# Mutating a nanobody against an ArsR family regulator

The starting design was a 119-residue nanobody modelled against an ArsR family transcriptional regulator from Thermoprotei, possibly just one domain of it. Every structure and binding outcome here was computed, and none was measured.

Target sequence: MRATWRSLPLHVVILELVEMKGGSLTDRELYESVRAVYDISYTEMLKALMKLELQGKLKVSTAKEGTLIVELLQNK

Starting nanobody: EVQLLESGGGLVQPGGSLRLSCAASGRTSGIMAMAWFRQAPGKERELVSEIESDGSTGYADSVKGRFTISRDNSKNTLYLQMNSLKPEDTAVYYCNAITNLGGKLYDYWGQGTLVTVSS

Here is the predicted structure of the unmutated complex.
Amino acid sequence: MRATWRSLPLHVVILELVEMKGGSLTDRELYESVRAVYDISYTEMLKALMKLELQGKLKVSTAKEGTLIVELLQNK
Amino acid sequence: EVQLLESGGGLVQPGGSLRLSCAASGRTSGIMAMAWFRQAPGKERELVSEIESDGSTGYADSVKGRFTISRDNSKNTLYLQMNSLKPEDTAVYYCNAITNLGGKLYDYWGQGTLVTVSS
């Protein structure tokens, strides 16, 4: 984690974190990473994911019982 | 497809208590998280408390130790117990749910319930 991440908008940090994890990770893994940088709620992270998906920046899908997969989309 | 209806707001003196309820109906099986937000006059809507599908809870620093969120899954009802109320807690309180249906996330809001804390 770079020390300057707290100054960046949440949506930028989310995209960087997903990219750092190889372009895909679970919602719980993402939340753990985001919470290390920002004092935000799971609900707020999910809302940010919704915005990013609507913008075509990432895709959210269901992996298994209550677990989401967050995937970075390449051509944004 | 999810309807949220808040109740329990009202006028209360500083130091008093209120319990808010939010009845969820419709397609509730995919709820990932439920939360209470509030919006005071002239301010942005802010998160007060949340409860996740695994039962984990979170609170804004301003309400920790005073407010308790809970959920009764058998009744699809979210609660907020508000103790030691202060004038700065005056706001419209909104119930919020985020659902996952078919790999898509959906955001639902209730109409809000007014809480006024004043002497």

Numbering runs sequentially along each chain and follows no antibody scheme.

In CDR2, the nanobody's Glu50 hydrogen-bonded to the backbone of target Tyr42 and Thr43, at the start of a helix, and to the Thr43 side chain. Nanobody Glu52 and Asp54 formed salt bridges with target Arg28. In CDR1, Ala33 rested against target Tyr42, and Met32 against target Gly66 and Leu68. Framework Phe37 lay on target Thr43 and Lys47.

From CDR3, Asn96, Ile98 and Asp107 gathered around target Lys47, while Leu105 met target Met50 and Val60, and Asn100 hydrogen-bonded to target Thr62. This design was the first lead, and all mutations were in the nanobody.

## Round 1

Lys104→Arg left predicted target engagement comparable to that of the current lead and was not kept. Lysine had no stable contact, and arginine only grazed target Glu53 and Val60, apparently too lightly to matter.

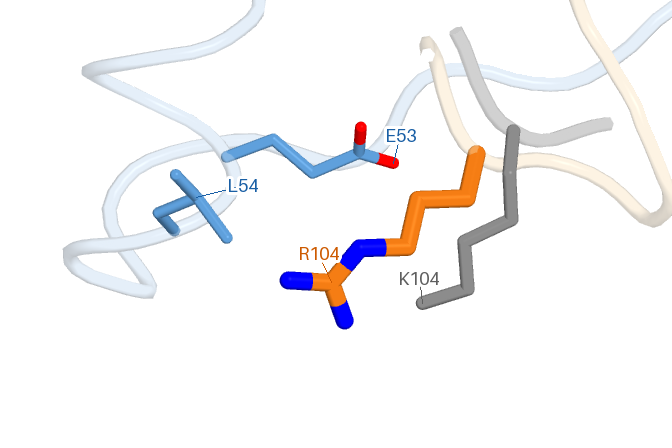
Lys104→Arg, with the old side chain gray, the new one orange, and target Glu53 and Leu54 blue. In every panel, a dashed line is a polar contact in that particular model; the text goes by what most predictions agree on, which may be fewer bonds.

## Round 2

By the model's reckoning, Ala33→Leu made a weaker binder than the current lead. Alanine had sat against target Tyr42, whereas the variant could not be placed reliably. Leucine's particular shape may fit poorly beside that ring.

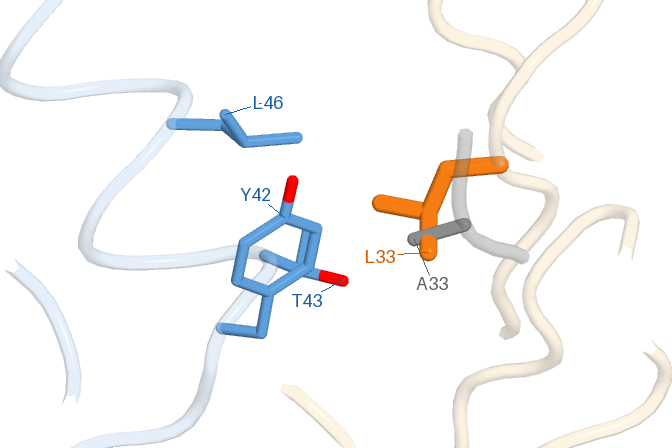
Ala33→Leu beside target Tyr42, Thr43 and Leu46.

## Round 3

With Asp107→Glu, predicted affinity was preserved, and the lead stayed unchanged. The longer acid kept the salt bridge to target Lys47 and the contact with Met50. Nanobody Leu105 gained contacts with target Leu49 and Glu53, perhaps offset by nanobody Asn96 losing its hydrogen bond to Lys47.

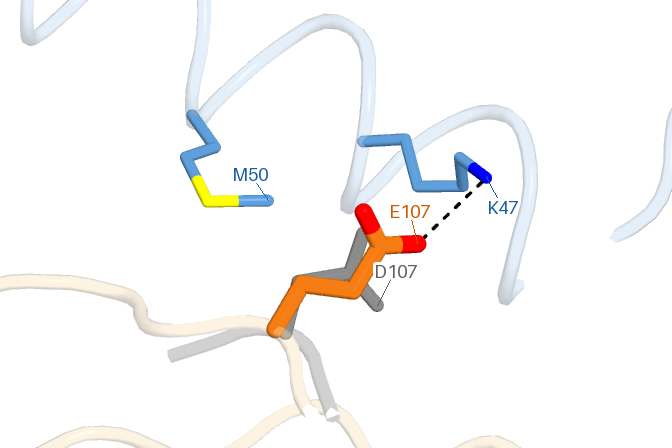
Asp107→Glu with target Lys47 and Met50.

## Round 4

For Leu105→Phe with Asp107→Lys, the computed verdict was unfavorable. No dependable binding arrangement emerged. A positive charge replaced an acidic partner of target Lys47, and a bulky ring replaced the leucine against target Met50 and Val60. Repulsion, crowding or both could have been responsible.

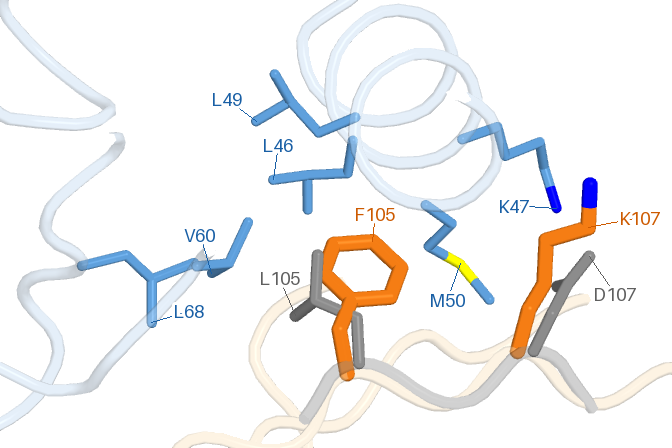
Leu105→Phe and Asp107→Lys laid onto the lead's pose, near target Lys47, Met50 and Val60.

## Round 5

With Glu50→Trp in place, the nanobody was predicted to bind worse. Its position on the target became uncertain. A carboxylate suits the exposed backbone NH groups at the start of a helix, and tryptophan probably could not replace glutamate's hydrogen bonds to target Tyr42 and Thr43.

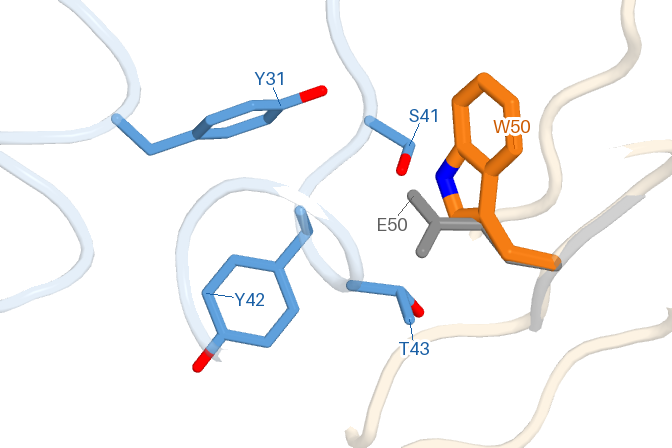
Glu50→Trp overlaid on the lead's pose, with target Tyr31, Ser41, Tyr42 and Thr43.

## Round 6

Together, Asn96→Glu, Gly103→Lys and Leu105→His reduced predicted engagement. Asparagine had bonded to target Lys47, glycine had skimmed the target's Val60–Thr62 strand, and leucine had supplied nonpolar packing. The variant had no trustworthy placement, and the effects of the individual mutations could not be separated.

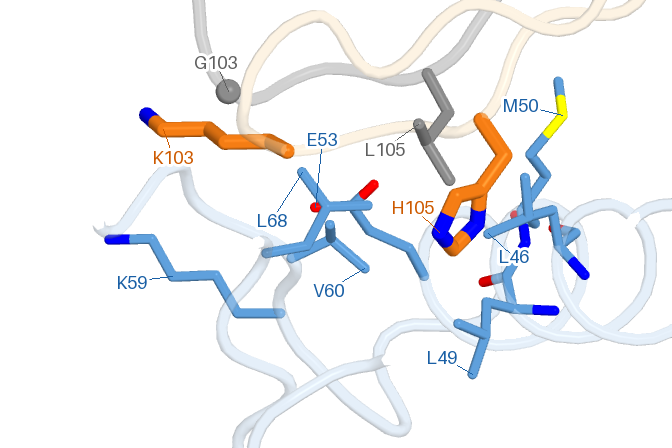
Leu105→His and Gly103→Lys superimposed on the lead's pose, near target Met50, Glu53 and Val60.

## Round 7

The variant carrying Glu50→Lys, Tyr106→Asn and Asp107→Glu was modelled as a weaker binder. Its contacts could not be assigned reliably. Tyrosine had only brushed target Met50, and Glu107 had been tolerated alone, so suspicion fell on Lys50, whose charge should suit the start of the target helix poorly.

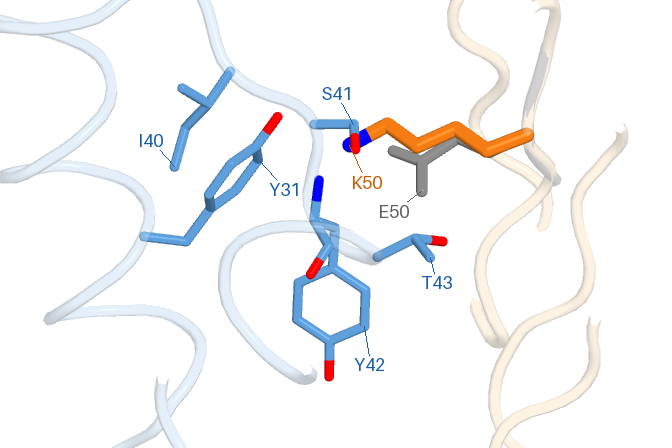
Glu50→Lys laid onto the lead's pose, beside target Ser41, Tyr42 and Thr43.

## Round 8

When Leu105→Met was made, predicted affinity fell. The model no longer settled on a clear complex. Both side chains are hydrophobic, so leucine's branched, less flexible shape may matter against target Met50 and Val60.

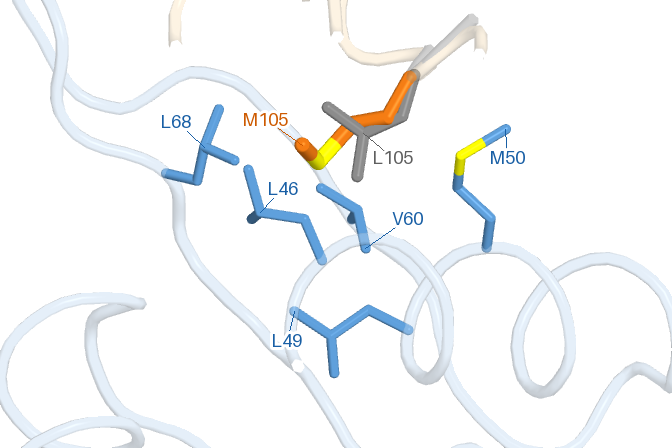
Leu105→Met overlaid on the lead's pose, among target Leu46, Leu49, Met50 and Val60.

## Round 9

For Glu50→Trp, Asp54→Glu and Leu105→Asp, the modelled verdict was unfavorable. The binding geometry was left in doubt. Trp50 had already fared worse alone, and Asp105 would bring a charge to nonpolar target Met50 and Val60. Any effect of lengthening the acid facing target Arg28 was obscured.

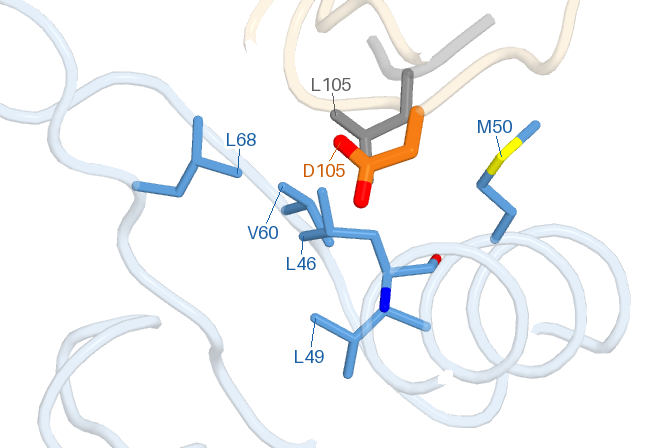
Leu105→Asp superimposed on the lead's pose, among target Leu46, Leu49, Met50 and Val60.

## Round 10

Carrying Ser53→Asp, the nanobody was expected to bind worse. Serine had made only glancing contact with target Arg28, and the variant could not be positioned with confidence. An acid near arginine might seem helpful, and the contacts did not explain the loss.

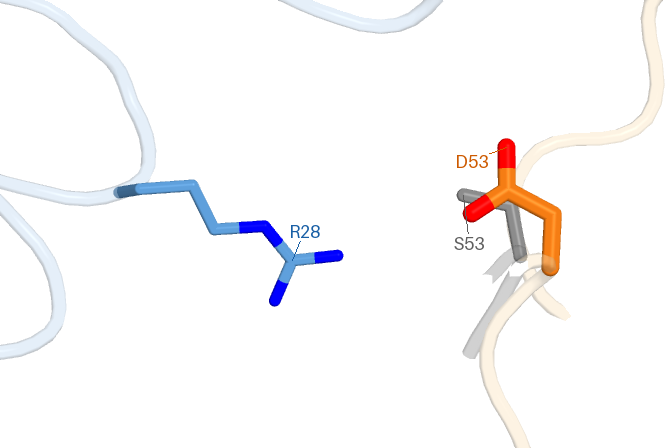
Ser53→Asp laid onto the lead's pose, near target Arg28.

## Round 11

Asp107→Asn lowered computed engagement relative to the current lead. No reliable complex emerged. Asparagine is close to aspartate in size but cannot form the salt bridge with target Lys47. Since glutamate had been tolerated, charge seemed more important here than length.

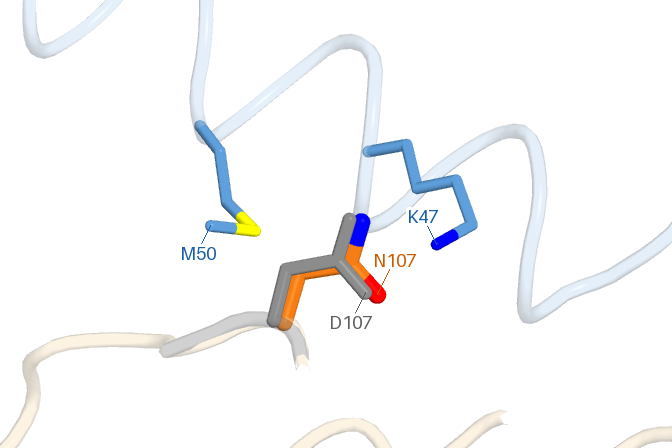
Asp107→Asn overlaid on the lead's pose, with target Lys47 and Met50.

## Round 12

The model rated Ala33→Ile a stronger binder, and it became the current lead. Like alanine, isoleucine lay against target Tyr42. Nanobody Leu47 gained contact with target Ser41, while nanobody Glu50 and Ile98 stopped packing against target Tyr42 and Thr43, respectively, and Asp54 lost its salt bridge to target Arg28. Isoleucine branches closer to the backbone than leucine, which may explain their opposite outcomes.

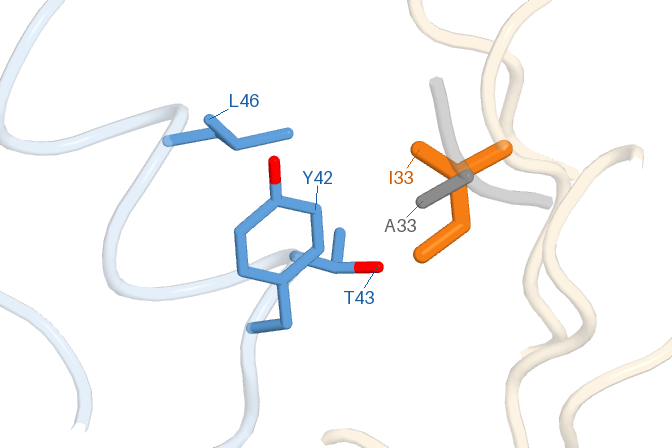
Ala33→Ile beside target Tyr42, Thr43 and Leu46.

## Round 13

With Asn96→Asp and Gly102→Ser, predicted affinity climbed, and both were carried forward. The hydrogen bond from position 96 to target Lys47 became a salt bridge. Ser102 only brushed target Thr62, but the backbone of neighbouring Gly103 gained a hydrogen bond to it. Either mutation could have contributed.

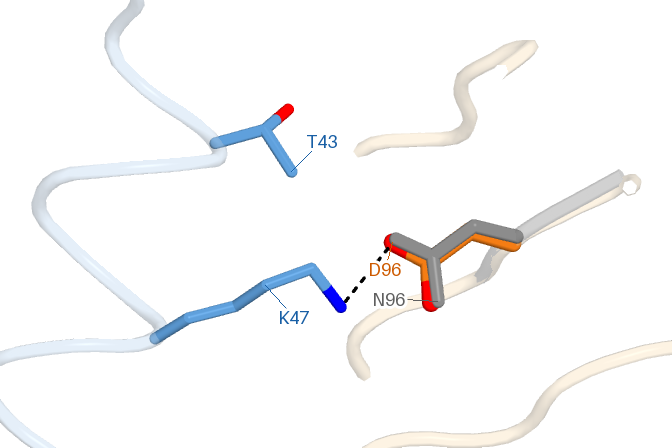
Asn96→Asp with target Thr43 and Lys47.

## Round 14

For Asp54→Asn, the computed verdict was favorable, and the mutation joined the current lead. Aspartate no longer had a steady partner on the target, and asparagine found none, so the contacts left this gain unexplained.

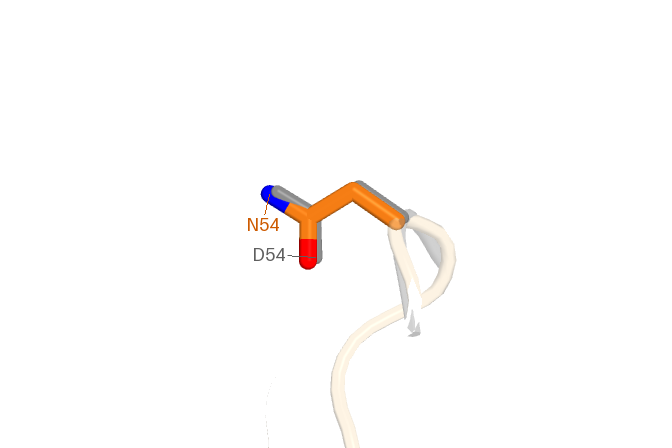
Asp54→Asn, with no target residue close enough to be drawn.

## Round 15

With Glu52→Gln, Ser56→Arg and Asp107→Glu in place, the nanobody was predicted to bind far worse. Gln52 stayed against target Tyr42 but lost the salt bridge to Arg28, while Arg56 brought a positive charge near that same target arginine, where serine had made no steady contact. Glu107 kept its partners, though nanobody Met32, Leu47 and Gly103 lost contacts. Repulsion at Arg28 was a plausible cause, but no variant isolated it.

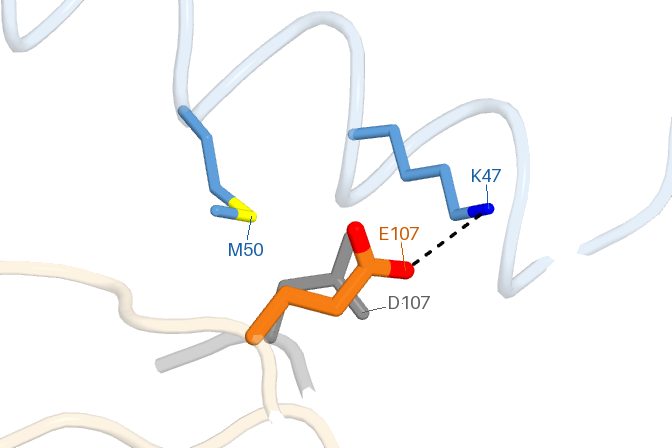
Asp107→Glu beside target Lys47 and Met50.

## Round 16

By the model's estimate, Ile33→Val, Glu52→Gln and Asn100→Tyr gave a stronger binder, which became the current lead. Tyr100 traded a hydrogen bond to target Thr62 for broad packing across Val60, Ser61, Thr62 and Leu68, a surface that may suit a flat ring. Val33 kept target Tyr42 and added Thr43, while Gln52 again gave up the bridge to target Arg28.

Nanobody Met32 shifted from target Tyr42 and Leu46 to Gly66, and nanobody Leu47 left target Ser41. No single mutation could be credited, but the Arg28 bridge was dispensable in this combination.

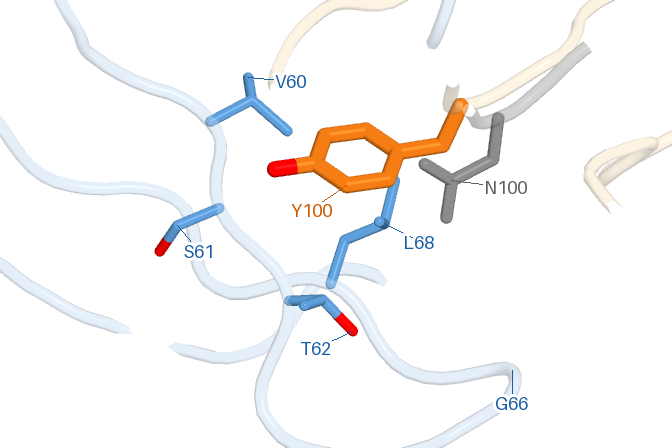
Asn100→Tyr with target Val60, Ser61, Thr62, Gly66 and Leu68.

## Round 17

When Glu50→His was made, predicted affinity dropped steeply. The variant had no convincing placement. Like tryptophan and lysine, histidine lacks the carboxylate that had bonded to target Tyr42 and Thr43, which suggested that those bonds anchored the interface.

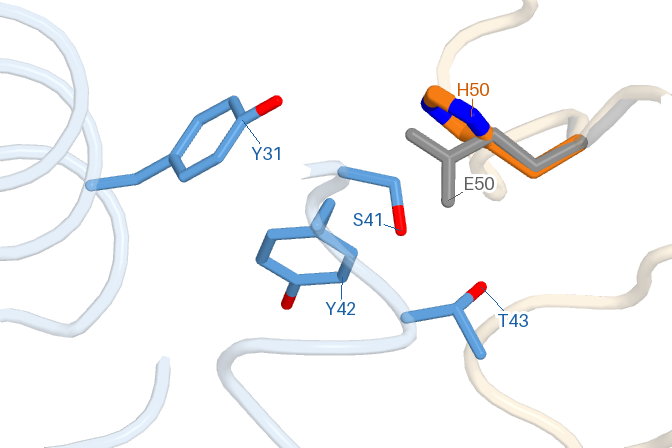
Glu50→His laid onto the lead's pose, with target Tyr31, Ser41, Tyr42 and Thr43.

## Round 18

For Ile98→Leu, Lys104→Ala and Tyr106→Val, the predicted verdict was strongly unfavorable. Leu98 still met target Thr43, Leu46 and Lys47. Position 104 swapped a faint contact with target Leu54 for one with Glu53, and position 106 lost its light touch on target Met50. Nanobody Met32 and Ser53 even gained contacts, so the interface offered no clear reason for so large a loss.

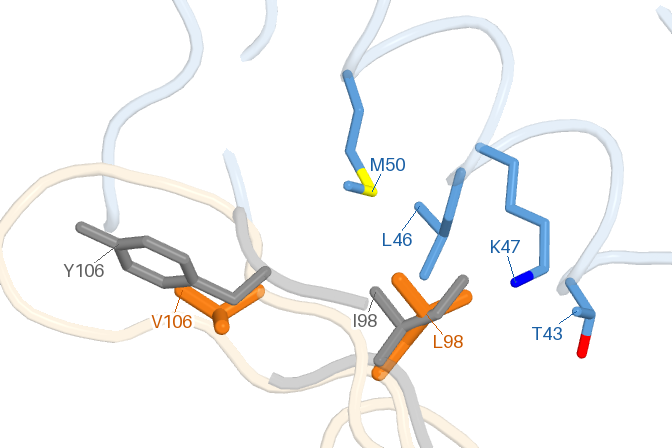
Ile98→Leu and Tyr106→Val with target Thr43, Leu46, Lys47 and Met50.

## Round 19

With Asp107→Glu alone on the current lead, the nanobody was expected to bind about equally well, and the mutation was not kept. Glutamate retained aspartate's contacts with target Lys47 and Met50. Nanobody Phe37 and Asp96 lost theirs with Lys47, hinting that the longer acid competed for the same lysine.

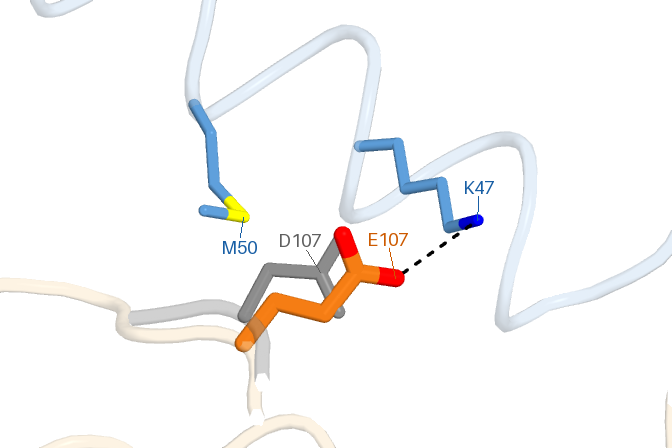
Asp107→Glu next to target Lys47 and Met50.

## The final design

The best design came from round 16 and was predicted to bind far better than the start, with a confidently modelled interface. It carried Ala33→Val, Glu52→Gln, Asp54→Asn, Asn96→Asp, Asn100→Tyr and Gly102→Ser. One possible liability was nanobody Asp61, which lay near the like-charged target Asp39.

Final sequence: EVQLLESGGGLVQPGGSLRLSCAASGRTSGIMVMAWFRQAPGKERELVSEIQSNGSTGYADSVKGRFTISRDNSKNTLYLQMNSLKPEDTAVYYCDAITYLSGKLYDYWGQGTLVTVSS

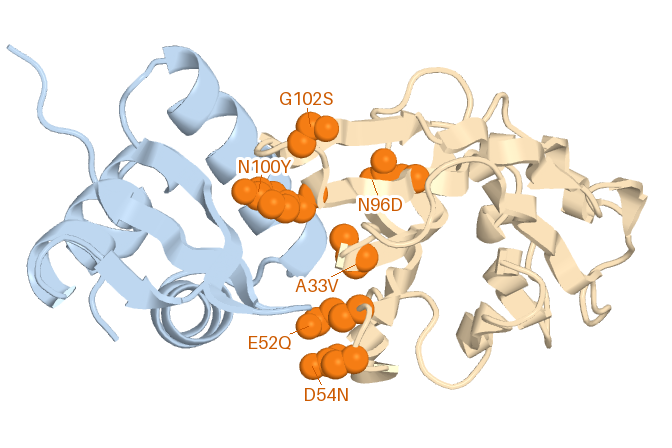
The final complex, with the target pale blue, the nanobody pale orange, and side chains that differ from the start as orange spheres.

## What this target wants from a binder

The predictions favor acidic anchors along one target helix. Binder Glu50 holds its start at Tyr42 and Thr43, and every variant that replaced this glutamate fared worse. Binder Asp96 and an acid at 107, either Asp or Glu, pair with target Lys47.

Around these anchors, they favor closely fitted packing: a β-branched Val or Ile at binder position 33 against target Tyr42, and Leu105 against target Met50 and Val60. The best design also lays Phe37 and Ile98 along the helix and Tyr100 across the target's Val60–Thr62 strand, though none of these was tested alone.

On the binder, the predictions argue against Leu at 33, Asp at 53, loss of the charge at 107, and even a conservative Met at 105. More tentatively, they disfavor positive charge near target Arg28, although a salt bridge to that residue appears optional.